Changes to an antibody Fv against a PTS EIIA domain

The target was a PTS EIIA type-4 domain-containing protein from Erysipelotrichaceae, possibly one domain of the full protein.

Target sequence: MIGILIIGHGHLPSGFKSALEVIMGNQPHVYTVDFPSTDTATELQKNLDEAYVCMKDYEHVIVFADLLSGSPFNAAIMKAMQEEKYHVFYGCNLGMLLDTAVKVSMEEDIDTILAQVSTIGKEQVGMFTASASEDDPFDD

Starting antibody Fv: VH: EVKLLESGPGLVAPSESLSITCTISGFSETNYIISWIRQPPGKGLEWLGVIWFGDLTFFNSLFKSRLSITRDNSKSQVFLEMDSLQTDDTAMYYCAKLEEADVLKYWGQGTSVTVSS VL: EIVMTQSPKFMSTSIGDRVNITCKATQNDGLPVTWYQQKPGQSPQALIFLTQFRHTGVPARFTGSGSGTDFTLTINNVKSEDLADYFCLQADYNTATFGSGTKLEIK

The predicted pose of the binder on its target:
Amino acid sequence: MIGILIIGHGHLPSGFKSALEVIMGNQPHVYTVDFPSTDTATELQKNLDEAYVCMKDYEHVIVFADLLSGSPFNAAIMKAMQEEKYHVFYGCNLGMLLDTAVKVSMEEDIDTILAQVSTIGKEQVGMFTASASEDDPFDD
Amino acid sequence: EVKLLESGPGLVAPSESLSITCTISGFSETNYIISWIRQPPGKGLEWLGVIWFGDLTFFNSLFKSRLSITRDNSKSQVFLEMDSLQTDDTAMYYCAKLEEADVLKYWGQGTSVTVSS
Amino acid sequence: EIVMTQSPKFMSTSIGDRVNITCKATQNDGLPVTWYQQKPGQSPQALIFLTQFRHTGVPARFTGSGSGTDFTLTINNVKSEDLADYFCLQADYNTATFGSGTKLEIK
Repeated sequence: MIGILIIGHGHLPSGFKSALEVIMGNQPHVYTVDFPSTDTATELQKNLDEAYVCMKDYEHVIVFADLLSGSPFNAAIMKAMQEEKYHVFYGCNLGMLLDTAVKVSMEEDIDTILAQVSTIGKEQVGMFTASASEDDPFDD
Repeated sequence: EVKLLESGPGLVAPSESLSITCTISGFSETNYIISWIRQPPGKGLEWLGVIWFGDLTFFNSLFKSRLSITRDNSKSQVFLEMDSLQTDDTAMYYCAKLEEADVLKYWGQGTSVTVSS
Repeated sequence: EIVMTQSPKFMSTSIGDRVNITCKATQNDGLPVTWYQQKPGQSPQALIFLTQFRHTGVPARFTGSGSGTDFTLTINNVKSEDLADYFCLQADYNTATFGSGTKLEIK
């Protein structure tokens, strides 16, 4: 059983879960911890600890943090250094979350999932570029 | 291997401006994060500010009105500028690269700046 | 604004001793501490990150502990090469504060 934990500044984590649920329906294995401006790092840690208790029976937890720095990421790294079942990524986007959530629901192997997360995340970031046009005026 | 090198004016007159260049080499990344730190002679370390990707900057509130940090990615250089120098701005100035978990892992050797008439 | 005060300011010790350096913050923001060592004439080098974990290549005789506002760097079995200044640091994505510093001398 693999769980997903989304953490980050503001309401970005609950926003990501909201988007996942619009697209995929109910996500019972996805947990979120927000870090709004009204919270301190102490309150963040308390909320994270509550999530960890809720997730105690998962064999693995894939943690998605927003940034490589700051209290959410730092707290997650502290947990991962204590317990090997926590696997931490930073630089989260909806594409990598969608892919991970699907693979978790299909009970794919944890090592296979972990090996692909960063590659898929990078592939889901891009700029629209128009293809070469047949109407190029310099070809006539 | 990542290397950082500070280059500055050495001697600056009171009320003048300071400009220090941090040149970064040994890597091909474009998304590096650089902090500036100074150390007055015989004293401790003092954090000045940081530049993130997208040229987002944050400064120590004590120096905020006098500081500017900018970057030229084409040359892998970061610039610290400080206005209205006083004699107590005399210090060794360092740039350092921020890594995961807020660790300043790579430091330059520092450049000495003396503010004197 | 947060002030980080280290104790002691100066310490003279003998090879083989156990040394404790403390770092105290004026308020509890829940932030961890990074410890740096600065040998004479050198730039600082990271020793401990996230309060308790040794940076790569740091000897096991260096340990970190603490929480809240009170943090400790412990050097067990002090060696001659431990002659340095020691600094704690608390940082977030947009701010950082160094401790006041501790000078360790070896008798």

The site centred on a loop, Leu67 to Gly70, and the helix following it, Ser71 to Gln82. Around these lay Ala41, Thr42 and Gln45 on another helix, and His9 and Tyr90 on strands. Numbering ran sequentially along each chain, not by an antibody scheme. Every structure and every effect on binding came from computation rather than experiment.

Step 1. The heavy-chain E100A variant was predicted to bind more weakly than the running best, at this point the starting design. In CDR-H3, Glu100 had rested against the target's Phe73 and Tyr90 and hydrogen-bonded to the latter. Alanine kept only Phe73, probably being too short to reach further. The change was dropped.

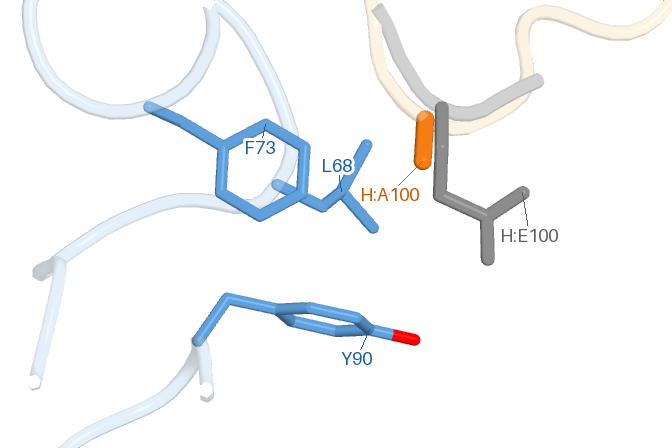
Heavy-chain E100A near target Leu68, Phe73 and Tyr90, with the old side chain gray, the new one orange and target residues blue. The close-ups each come from a single predicted structure, whose polar contacts are dashed; the description keeps to bonds found in a majority of the models.

Step 2. Light-chain Y93W roughly matched the running best in predicted binding. Tyr93, in CDR-L3, had only grazed the target's His9, Ser69 and Gly70, while tryptophan settled against Ser69 alone. One bulky aromatic seemed about as useful as another, and tyrosine stayed.

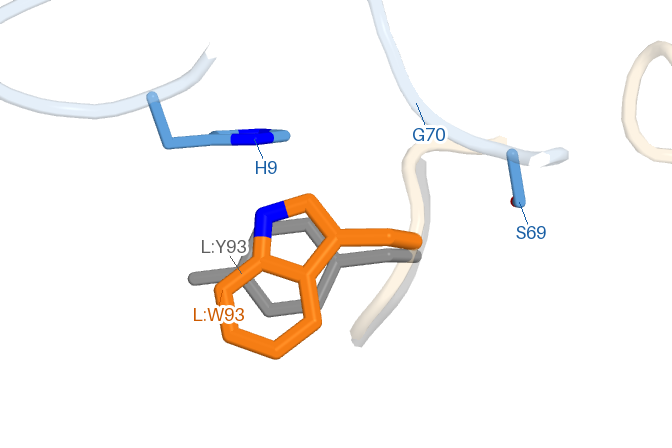
Light-chain Y93W near target His9, Ser69 and Gly70.

Step 3. For heavy-chain D102E with light-chain F53D, the computed call was strongly unfavorable. Asp102 had hydrogen-bonded to the target's Ser69 and Asn74, and Phe53, in CDR-L2, had lain against its Met78 and Met81. The variant could not be placed reliably and was discarded. A longer acid might have disturbed the hydrogen bonds, and a charge would suit methionines poorly, but the two effects could not be separated.

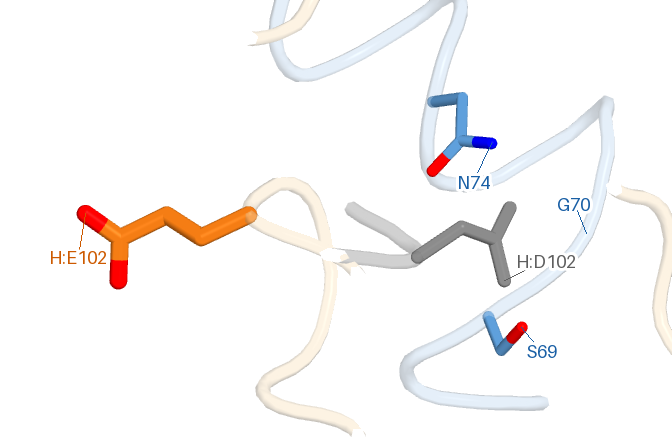
Heavy-chain D102E, laid onto the earlier design's pose, near target Ser69, Gly70 and Asn74.

Step 4. The light-chain Y93I variant was predicted to be a stronger binder than the running best. Where tyrosine had skimmed the surface, isoleucine nestled against the target's His9 and Gly70, and heavy-chain Glu100 also gained contact with target Leu68. A compact, branched side chain apparently fitted beside this loop better than either aromatic. The change was carried forward.

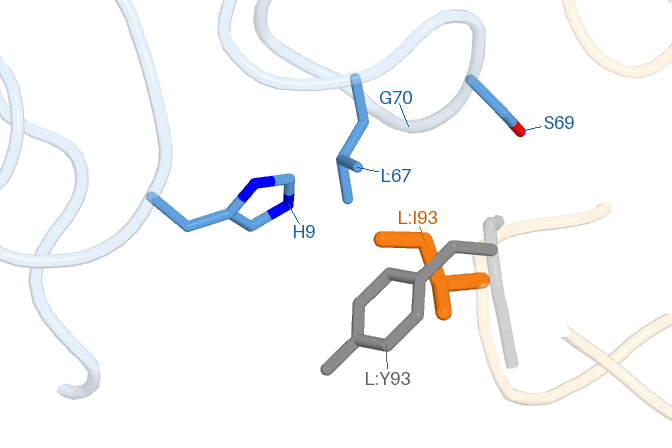
Light-chain Y93I near target His9, Leu67, Ser69 and Gly70.

Step 5. Light-chain G30S came out about level with the running best in modelled binding. Gly30, in CDR-L1, had brushed the target's Ala41 and Thr42. Serine pressed against both and hydrogen-bonded to Thr42, yet was not kept. Perhaps that bond merely replaced one with water.

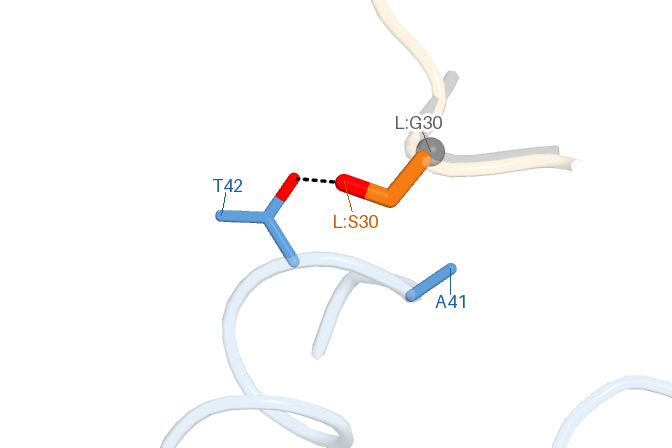
Light-chain G30S near target Ala41 and Thr42.

Step 6. For light-chain G30I, the predicted effect on binding was favorable. Isoleucine turned glycine's faint contacts into packing against the target's Ala41, Thr42 and Gln45. Next door, light-chain Asp29 gained contact with Ala41 and hydrogen bonds to the backbone of both Ala41 and Thr42. The larger nonpolar side chain may have helped seat the whole loop on this helix, and it joined the running best.

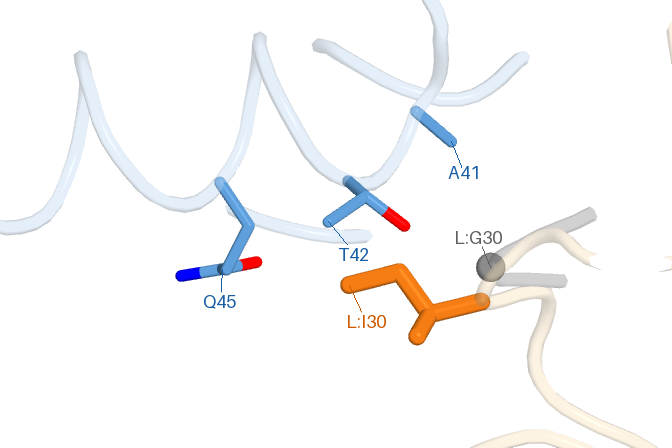
Light-chain G30I near target Ala41, Thr42 and Gln45.

Step 7. The heavy-chain Y32H variant was essentially no different from the running best in predicted binding. Neither residue at this CDR-H1 position made lasting contact with the target, which probably explained the indifference. Tyrosine remained.

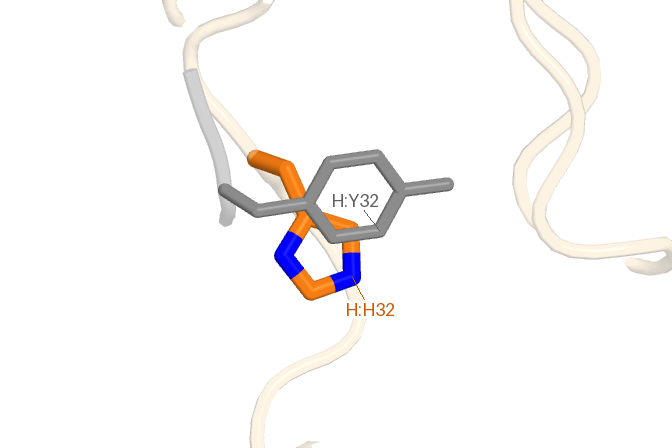
Heavy-chain Y32H, with no target residue close enough to be drawn.

Step 8. Heavy-chain E100Y with light-chain D29L fell far short of the running best in computed binding. Glu100 had touched the target's Leu68, Phe73 and Tyr90, hydrogen-bonding to the last, while Asp29 had bonded to its Ala41 and Thr42. No dependable binding arrangement emerged, and the pair was dropped. Leucine's side chain could not replace those bonds, and tyrosine may have been too bulky, though neither change was tested alone.

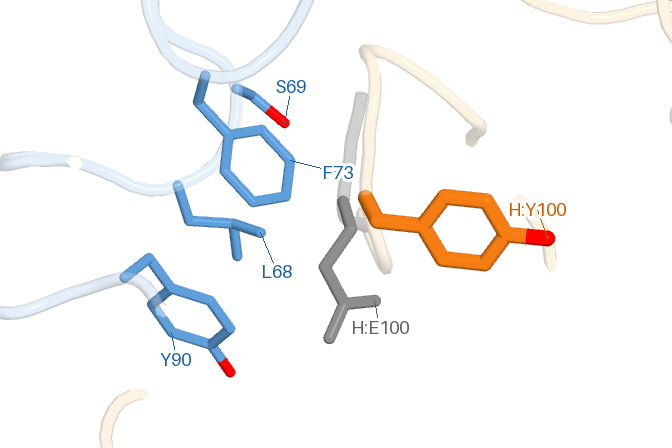
Heavy-chain E100Y near target Leu68, Ser69, Phe73 and Tyr90.

Step 9. For light-chain F53Y with light-chain D92N, the prediction was sharply unfavorable. Phe53 had covered the target's Met78 and Met81, whereas Asp92 had only skirted its Ser69, Gly70 and Ser71. Both changes looked conservative, one adding a hydroxyl and the other removing a charge, yet the variant's position on the target became uncertain. The contacts did not reveal which mattered, and neither was kept.

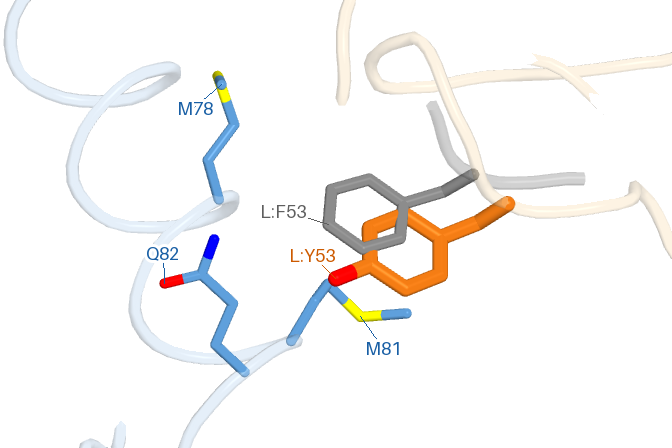
Light-chain F53Y near target Met78, Met81 and Gln82.

Step 10. The heavy-chain D102Y variant was predicted to bind far more weakly than the running best. Aspartate had bonded to the target's Ser69 and Asn74, but tyrosine held only Ser69, through packing and a backbone hydrogen bond. Despite new contacts elsewhere, heavy-chain Trp52 lost target Ser69 and heavy-chain Glu100 lost target Tyr90. A short carboxylate seemed to bridge this polar spot as a large ring could not, so aspartate stayed.

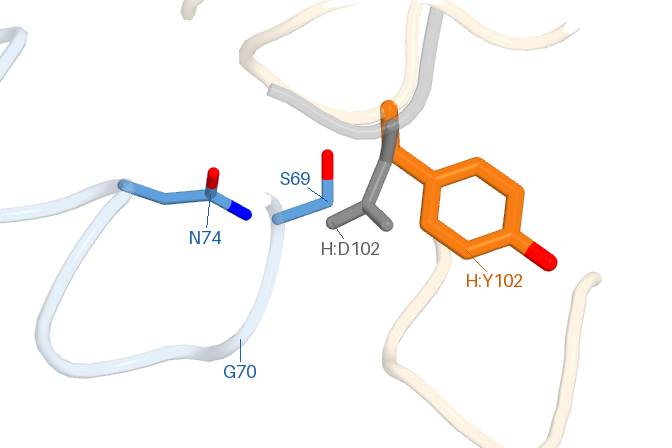
Heavy-chain D102Y near target Ser69, Gly70 and Asn74.

Step 11. Light-chain I30Y with light-chain D92K badly underperformed the running best in modelled binding. Ile30 had sat against the target's Ala41, Thr42 and Gln45, and Asp92 at the edge of its loop. The variant had no trustworthy placement and was set aside. Crowding by tyrosine or the charge reversal could have been responsible.

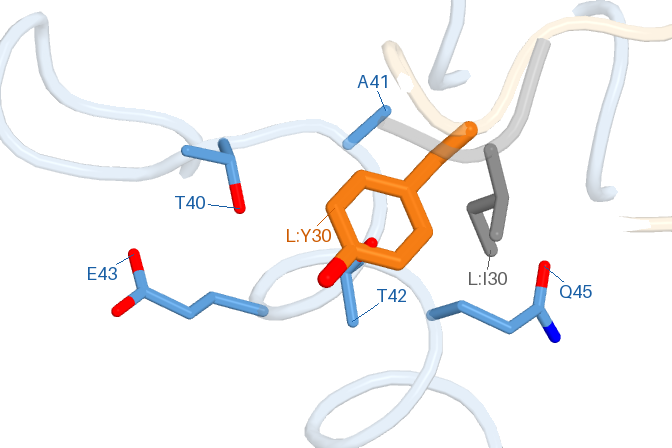
Light-chain I30Y, laid onto the earlier design's pose, near target Thr40, Ala41, Thr42, Glu43 and Gln45.

Step 12. For heavy-chain D55G with light-chain H55L, the computed verdict was favorable. These positions, in CDR-H2 and CDR-L2, had no consistent contact with the target before or after, so contacts did not explain the gain. Both changes were carried forward.

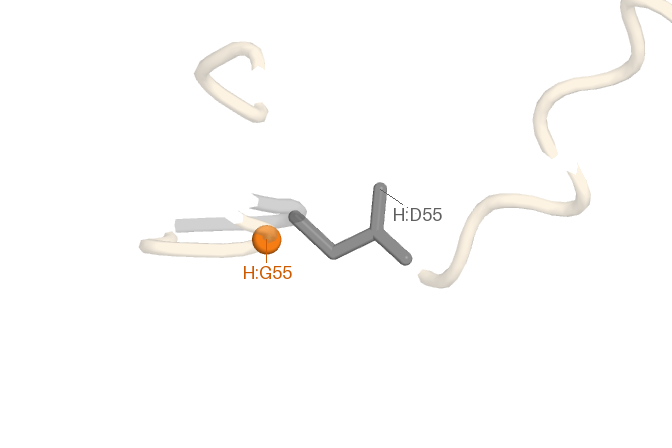
Heavy-chain D55G, with no target residue close enough to be drawn.

Step 13. The variant with heavy-chain A101G and light-chain P32Q was predicted to bind more strongly than the running best. Ala101 had shared a backbone-to-backbone hydrogen bond with target Leu68, whereas glycine only brushed Phe73, Asn74 and Ile77. Pro32 had grazed target Asn74, and glutamine also grazed Met78. Meanwhile, light-chain Leu31 came to rest on the target's Ser71, Asn74 and Ala75, although heavy-chain Glu100 lost Tyr90 and light-chain Asp29 lost its bond to Ala41. Freer backbones may have let the loops resettle, but neither change could be credited alone. Both were kept.

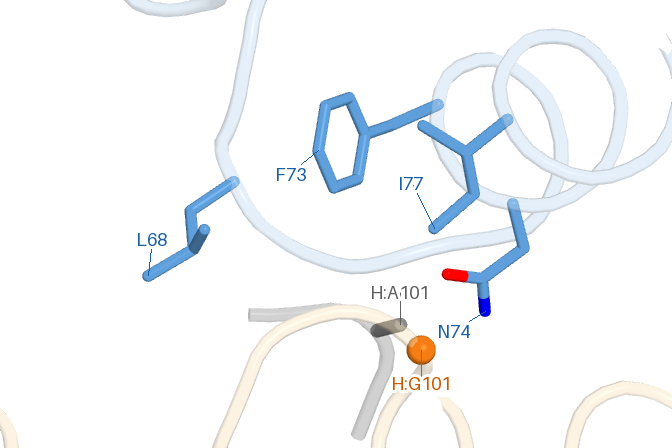
Heavy-chain A101G near target Leu68, Phe73, Asn74 and Ile77.

Step 14. Light-chain I30P underperformed the running best in predicted binding. Ile30 by now only grazed target Ala41, and proline just skimmed Ala41 and Thr42. Heavy-chain Glu100 regained target Tyr90 and heavy-chain Asp102 packed against Ser69, but light-chain Leu31 lost Ser71, Asn74 and Ala75. Proline's rigid backbone may have pulled its neighbour off the helix. Isoleucine stayed.

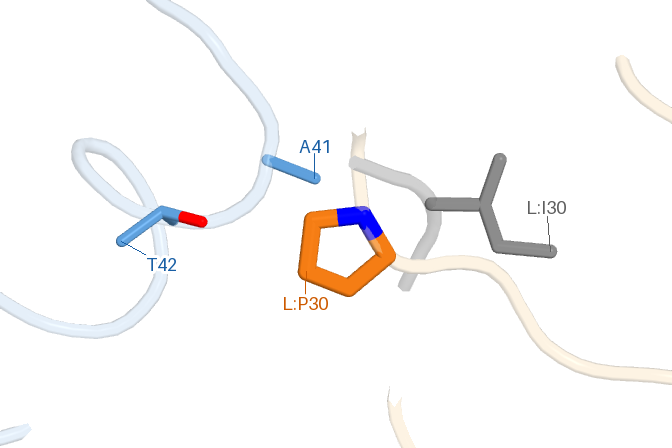
Light-chain I30P near target Ala41 and Thr42.

The best design overall came from step 13 and carried heavy-chain D55G and A101G with light-chain G30I, P32Q, H55L and Y93I. It was predicted to bind far better than the start, with a confidently modelled interface.

Final sequence: VH: EVKLLESGPGLVAPSESLSITCTISGFSETNYIISWIRQPPGKGLEWLGVIWFGGLTFFNSLFKSRLSITRDNSKSQVFLEMDSLQTDDTAMYYCAKLEEGDVLKYWGQGTSVTVSS VL: EIVMTQSPKFMSTSIGDRVNITCKATQNDILQVTWYQQKPGQSPQALIFLTQFRLTGVPARFTGSGSGTDFTLTINNVKSEDLADYFCLQADINTATFGSGTKLEIK

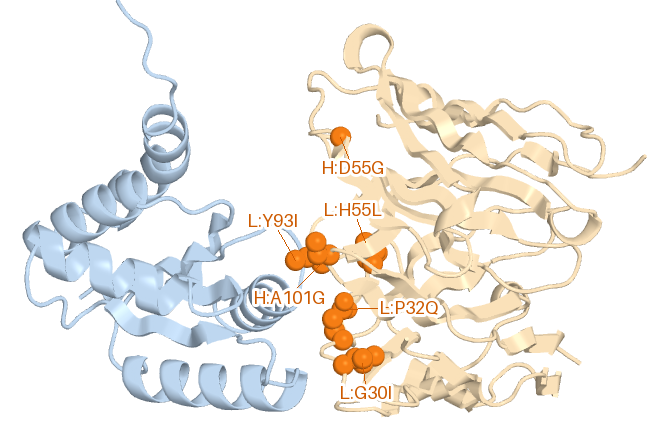
The whole final complex, with the target pale blue, the binder pale orange and side chains that differed from the start as orange spheres.

For this target, the predictions favored nonpolar cover along the helix bearing Asn74, Met78 and Met81, supplied by light-chain Leu31, Leu50 and Phe53. They favored a short acid, heavy-chain Asp102, bridging target Ser69 and Asn74, with heavy-chain Trp52 and the compact light-chain Ile93 against the target's loop. Heavy-chain Glu100 did better than alanine and lay against target Leu68 and Phe73, though its Tyr90 bond could be traded away. Near target Thr42, they favored light-chain Asp29 for hydrogen bonding, with isoleucine beside it.

The predictions argued against tyrosine at heavy-chain 102, alanine at heavy-chain 100 and proline at light-chain 30. They also suggested caution in replacing light-chain Asp29, Phe53 or Asp92, although those were only changed in pairs.